Scientist: The target is a pyridoxamine 5'-phosphate oxidase N-terminal domain-containing protein from Eubacteriales: MAKITSEMREFVKREHCLVATADQDGCPNLAVKGSTMVIDEETLAFGELRSGKTYHNIIKNPLVLMVAANLYKRTGYRFLGEAKLITEGILADRFAEMFATMGNPHPLAVVQVKVKEIFDLRGKRLE

The starting design is a nanobody, with both chains numbered sequentially: DVQLVESGGGLVQPGGSLRLSCAASESISDWFFTAWYRQGPGEQRELVAVIAPKDNTKYADSVKGRFTISRDNAKNMVYLLMSNLRPEDTAVYYCNRDGRDPWGQGTQVTVSS

A model of the two together, with the target as the first chain:
């Protein structure tokens, strides 16, 4: 299992994050997920507000690629992992509280991603 | 156990500025959000400003344009820069992690001529 370092955690918290998903036929989708954060040394998560393409792709194909990047400095990470949709429990409650405090709607779900592999922006495997 | 220590309060004239600081005893990098709250005499505690991942921020309408929340993860510090202070800003100010216990002692801000 890949291990998310504290440097990666800080980077994810600070930088823009995108999530790539695909349907069963491999048709890709890319979306910005502003609430993305590292939950533990193997896990990223973000809140999903809408029943859109990311949500539906994950239901049918849980393999996702998450990217955190600073394009100015040309630094970042790619996280290949497997997604689960979480609608209740402590993690869901914490995201709901954060969204409510920020004045956002209650999330439809929290997407929890268990990381399998980590790469730099050039595709070099780090973990 | 996280320890939160607010500081930087004081007596200031209307129109003045203060910067409040919140020192955490451990890394703030795994916090979902950090927020400043305030409580005036005989009032309920109210949200003033919040900072969330990607430095997304939100402010109470009463302080928009006058207050700025920020953080320095390397120093485990969260700040509230207060400008153009008014008597109505008089309160004890608290910083808080994720809206949850524990709460610090707070720092008093008094805006008075």

How does it sit?

Colleague: Its CDR1 residues Phe32 and Phe33 lie against the target helix carrying Arg94, Met98 and Thr101. From CDR2, Lys54 hydrogen-bonds to the target backbone at Val12, Lys13 and Thr36, while Asp98 in CDR3 forms a salt bridge with target Arg94. All structures and binding changes here are computed, not measured.

Scientist: Rate the first step, Pro53Gln with Asn56Tyr in CDR2: helps, hurts, or neutral?

Colleague: It's predicted to help. Position 53 moves from target Met98 to Met37. Where Asn56 only grazed the target, tyrosine lies against His16 and Gly34 and hydrogen-bonds to His16. Binder Asp30 also gains a salt bridge to target Lys13, though some CDR1 hydrogen bonds go. The pair becomes our reference, the best design so far.

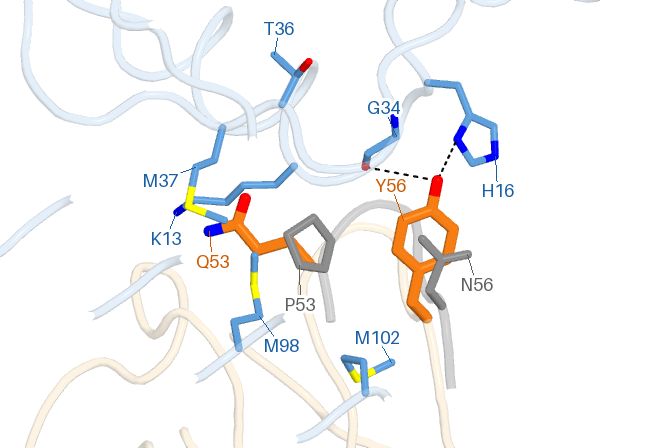
Pro53Gln and Asn56Tyr near His16, Gly34 and Met37, with old side chains gray, new ones orange and target residues blue. Throughout, dashed lines are the polar contacts of just the one model drawn; some don't hold up in repeat predictions, and the text doesn't count them.

Scientist: True or false: the Lys58Arg variant is predicted to bind less tightly than the reference.

Colleague: False; it's predicted to bind more tightly. Both side chains rest on target Met102 and Gly103, but arginine adds a hydrogen bond to the Thr101 backbone, plausibly through its longer reach. Arg58 joins the reference.

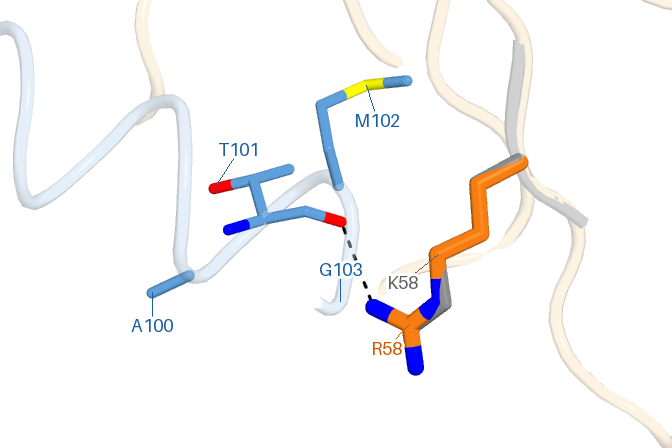
Lys58Arg beside target Thr101, Met102 and Gly103.

Scientist: What's Ser29Phe with Thr57Ile likely to do to binding?

Colleague: Likely nothing, by prediction. In CDR1, position 29 trades its hydrogen bond with target Lys13 for packing against Arg9. In CDR2, position 57 just brushes target Met102 either way. Neither is kept.

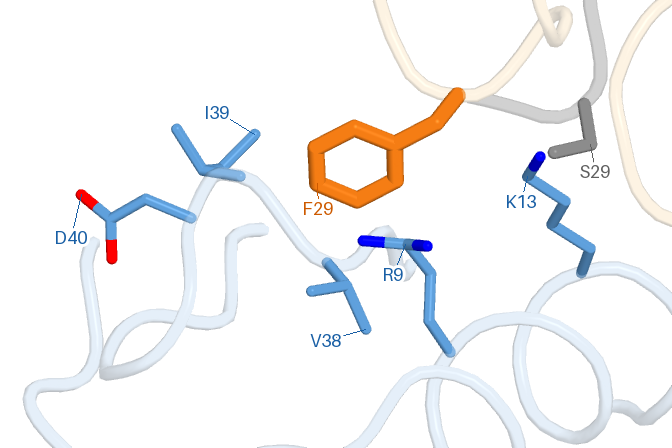
Ser29Phe near target Arg9 and Lys13, with the old binder laid onto the new pose.

Scientist: Does Tyr56Ser help, hurt, or make no difference?

Colleague: It hurts, in the prediction. Serine loses the hydrogen bond to target His16 and the packing on His16 and Gly34. It has a hydroxyl too, but apparently needs the ring to deliver it. Tyr56 stays.

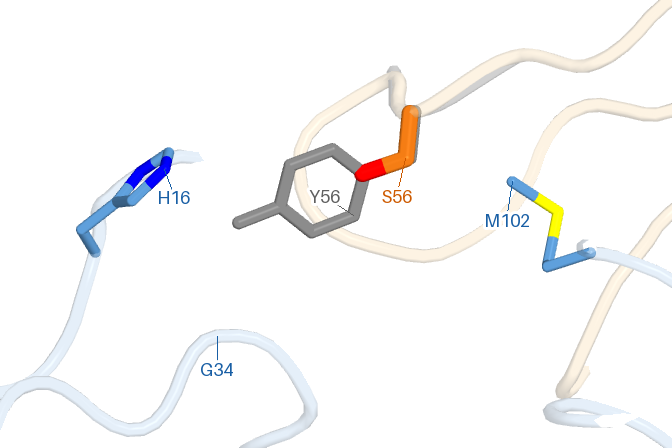
Tyr56Ser with target His16, Gly34 and Met102.

Scientist: True or false: Ser29Phe alone loosens predicted binding.

Colleague: True, as modelled. The ring lies on target Glu10 and Lys13, but serine's hydrogen bond gives way to a backbone one, and binder Asp30 loses its salt bridge. That charged patch seems to prefer a small polar neighbor, so Ser29 stays. Since the earlier pair was neutral, Ile57 may have been compensating.

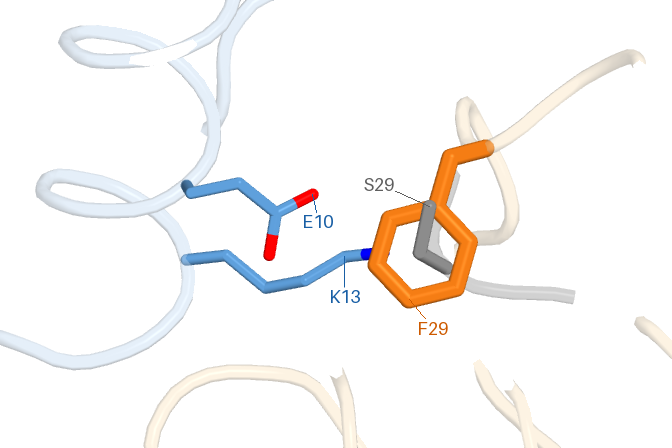
Ser29Phe beside target Glu10 and Lys13.

Scientist: What should I expect from Arg58Trp?

Colleague: Much weaker predicted binding. The variant has no reliable placement, so its contacts can't be read. A rigid, bulky ring presumably can't reproduce arginine's reach to the target's Thr101 backbone. We keep arginine.

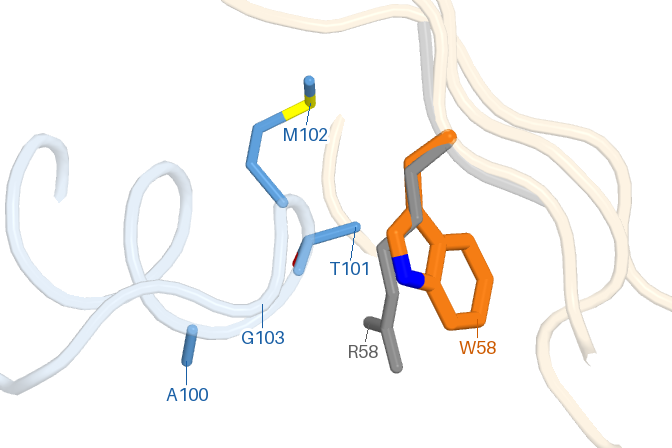
Arg58Trp near target Thr101 to Gly103, with the variant laid onto the earlier design's pose.

Scientist: How would you rate Phe33Asn with Lys54Tyr?

Colleague: It's predicted to hurt badly, and is dropped. No convincing complex emerges. Phe33 covered target Glu97, Met98 and Thr101, while Lys54 bonded to the backbone of Val12, Lys13 and Thr36. Tyrosine lacks the flexible, amine-tipped chain suited to backbone oxygens, but this step can't apportion blame.

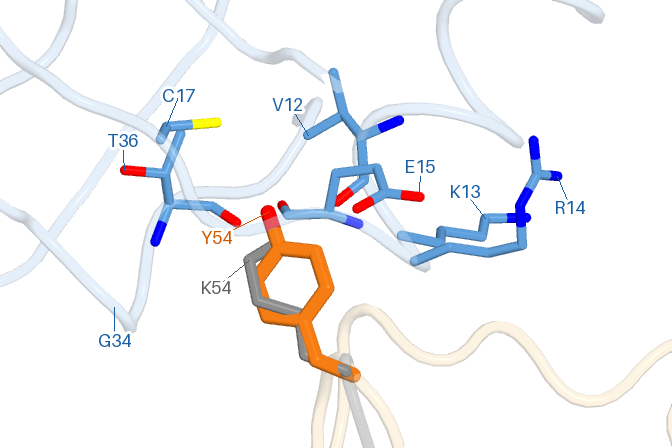
Lys54Tyr among target Val12, Lys13 and Thr36, with the variant laid onto the earlier design's pose.

Scientist: True or false: Phe33Asn with Thr57Met is expected to bind less tightly than the reference.

Colleague: False; predicted binding is roughly equal. Asn33 hydrogen-bonds to the target's Met98 backbone and touches Thr101 and Met102, though binder Phe32 slips off Arg94 and Phe95. Met57 only skims Met102. This casts suspicion on Lys54Tyr in the previous step, unless Met57 is hiding a cost. The reference stands.

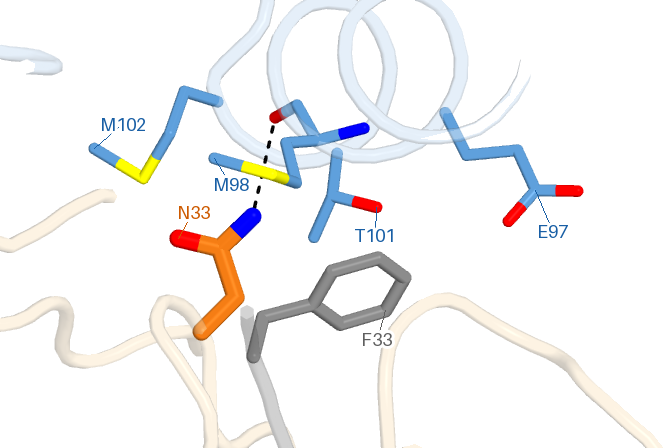
Phe33Asn with target Glu97, Met98, Thr101 and Met102.

Scientist: What's Asp30Leu with Phe33Asp likely to do?

Colleague: It's predicted to diminish binding sharply, and the model can't place it with confidence. Leucine cannot keep the salt bridge to target Lys13, and aspartate would put negative charge near target Glu97 and greasy Met98. Either could be responsible, and both are discarded.

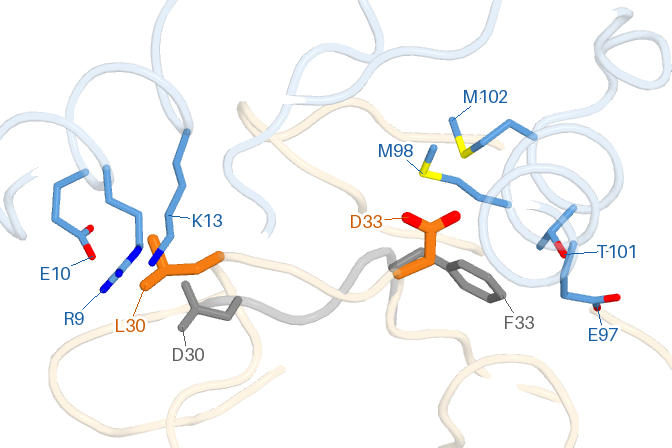
Asp30Leu and Phe33Asp near target Lys13, Glu97 and Met98, with the variant laid onto the earlier design's pose.

Scientist: Rate Ser29Asn with Phe32Val.

Colleague: It's expected to hurt. Asn29 hydrogen-bonds to target Glu10 instead of Lys13. Val32 retains Met37 and Met98 but no longer reaches Arg94 or Phe95. Valine may underfill that largely hydrophobic patch, though the effects aren't separated. Neither carries forward.

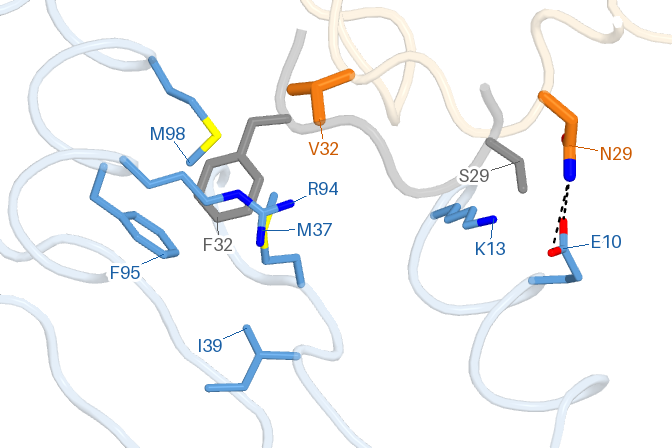
Ser29Asn and Phe32Val with target Glu10, Lys13, Met37, Phe95 and Met98.

Scientist: True or false: Phe33His weakens computed binding.

Colleague: True, and the predicted loss is large. Histidine holds only target Thr101, giving up Glu97 and Met98, and binder Phe32 loses Arg94 and Phe95. Polarity alone may not explain it, since asparagine was tolerated alongside Met57. Staying in contact with Met98, as asparagine did, may matter more. Phe33 remains.

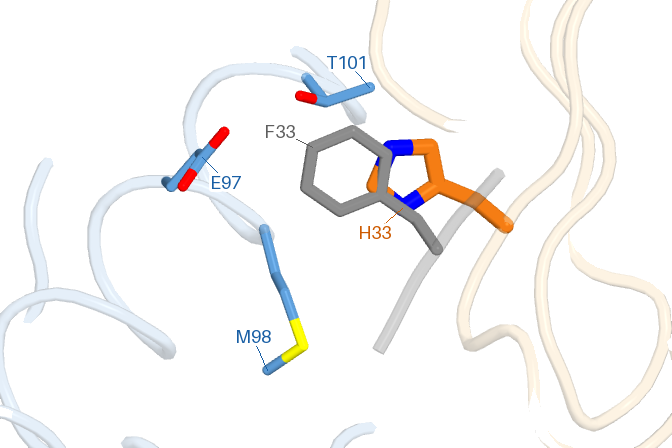
Phe33His beside target Glu97, Met98 and Thr101.

Scientist: And the likely effect of Ser29Met with Phe32Trp?

Colleague: Binding is predicted to weaken, so we pass. Tryptophan keeps phenylalanine's partners and adds target Ile39 and Leu91. But Met29 bonds to Lys13 only through backbone, binder Phe33 leaves Glu97, and framework Leu47 leaves Thr101. The bigger ring may displace its neighbors, or losing serine may be the cost.

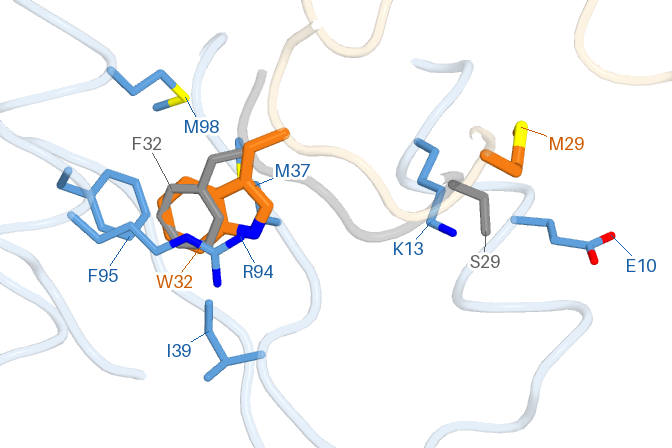
Ser29Met and Phe32Trp with target Lys13, Met37, Ile39 and Phe95.

Scientist: Thr34Ser with Thr57Leu: helps, hurts, or neutral?

Colleague: It helps greatly, by prediction, and becomes the reference. The contacts don't explain why. Position 34 in CDR1 has no steady target partner before or after, and position 57 still only grazes target Met102. The substitutions might settle the binder's loops, but that's conjecture.

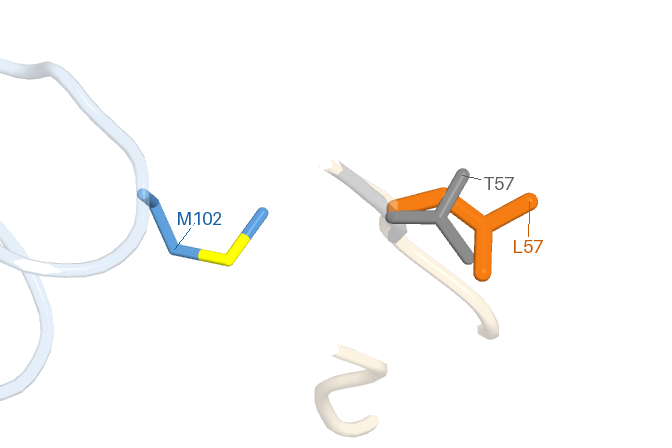
Thr57Leu near target Met102.

Scientist: True or false: Tyr56Arg with Arg58Leu is predicted to bind less tightly than this new reference.

Colleague: True, far less tightly as modelled. Arg56 loses target His16 and merely brushes Gly34, Ser35 and Met102. Leu58 still meets Met102, but its side chain can't hydrogen-bond to Thr101. Both losses probably contribute, and the pair is rejected.

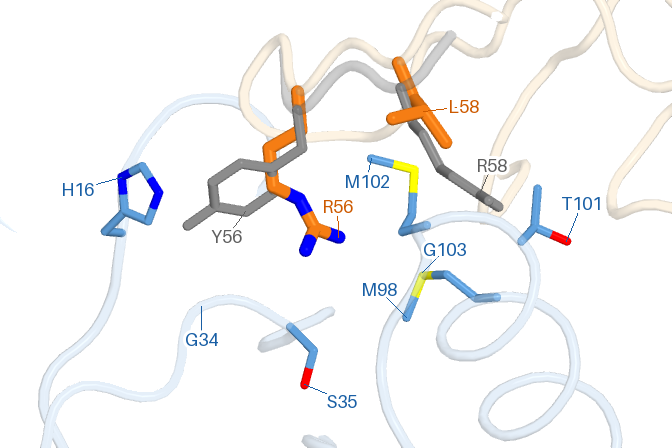
Tyr56Arg and Arg58Leu with target His16, Gly34, Thr101 and Met102.

Scientist: What's Leu57Ile likely to do?

Colleague: Next to nothing, the prediction says. Both isomers make only glancing contact with target Met102, so the exact branching seems unimportant. Leu57 stays.

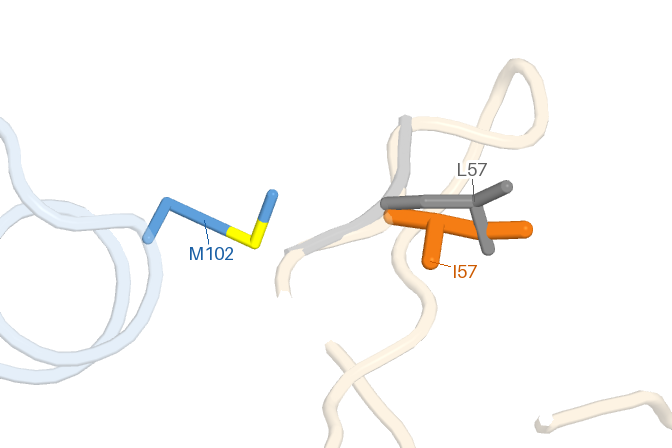
Leu57Ile near target Met102.

Scientist: Where do you rate Phe33Arg with Asp98Asn?

Colleague: It's predicted to hurt severely, leaving no trustworthy pose. The binder gives up its ring against target Met98 and, in CDR3, the charge that paired with Arg94. Adding positive charge while removing negative could disfavor that arginine, but neither substitution is isolated. The reference is unchanged.

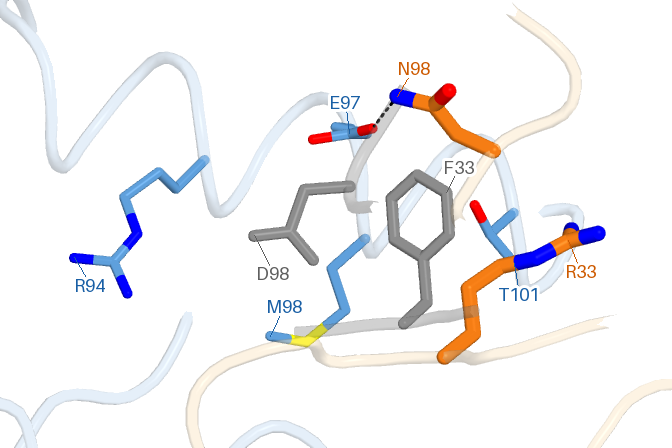
Phe33Arg and Asp98Asn with target Arg94, Glu97, Met98 and Thr101.

Scientist: True or false: Arg58Asp is expected to bind less tightly.

Colleague: True; predicted binding falls steeply, and the pose is uncertain. Target Thr101 lies near a helix end, where exposed backbone oxygens generally welcome positive hydrogen-bond donors. Short, negative aspartate would suit them poorly, so Arg58 stays.

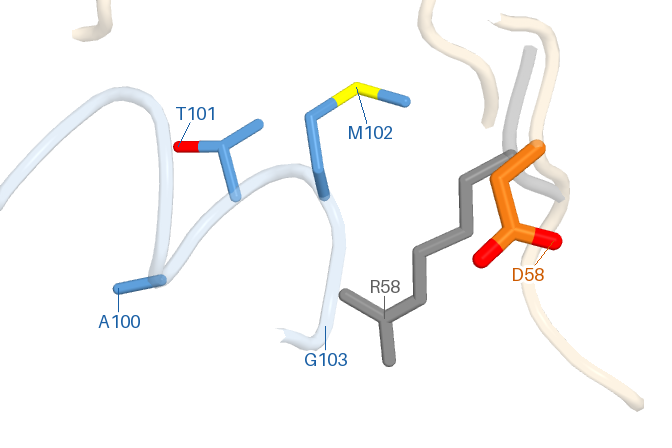
Arg58Asp near target Thr101 to Gly103, with the variant laid onto the earlier design's pose.

Scientist: Which design comes out best overall?

Colleague: The one carrying Thr34Ser, Pro53Gln, Asn56Tyr, Thr57Leu and Lys58Arg. It has a confidently modelled interface and is predicted to bind far better than the start: DVQLVESGGGLVQPGGSLRLSCAASESISDWFFSAWYRQGPGEQRELVAVIAQKDYLRYADSVKGRFTISRDNAKNMVYLLMSNLRPEDTAVYYCNRDGRDPWGQGTQVTVSS

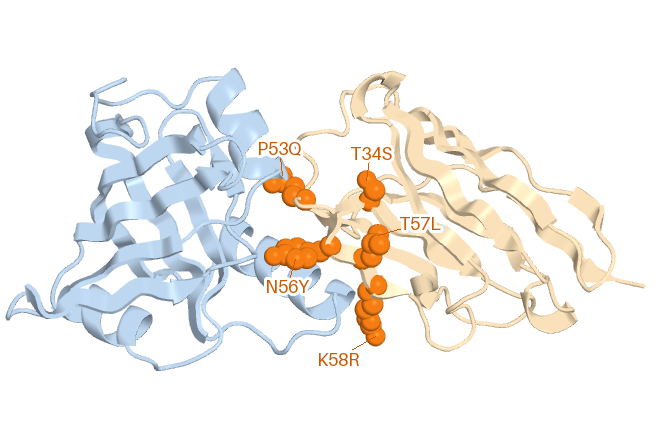
The final complex, with the target pale blue, the binder pale orange and side chains that differ from the start as orange spheres.

Scientist: So what does this target want from a binder?

Colleague: The predictions favor phenylalanines at binder positions 32 and 33, covering the target's Met37, Phe95, Met98 and Thr101. Around them they favor well-placed polar groups: Ser29 and Asp30 at target Lys13, Tyr56 at His16, Arg58 at the Thr101 backbone, and Asp98 opposite Arg94. Lys54 appears to anchor the binder to the target backbone, although it, Phe32, Asp30 and Asp98 were only changed in pairs. Gln53 accompanies one gain, and Ser34 with Leu57 the largest, with isoleucine doing about as well at 57.

They disfavor bulky hydrophobic residues at 29, histidine at 33, serine at 56, and tryptophan or aspartate at 58. Pairs that resize 32, put a charge at 33 or replace Lys54 also fare poorly.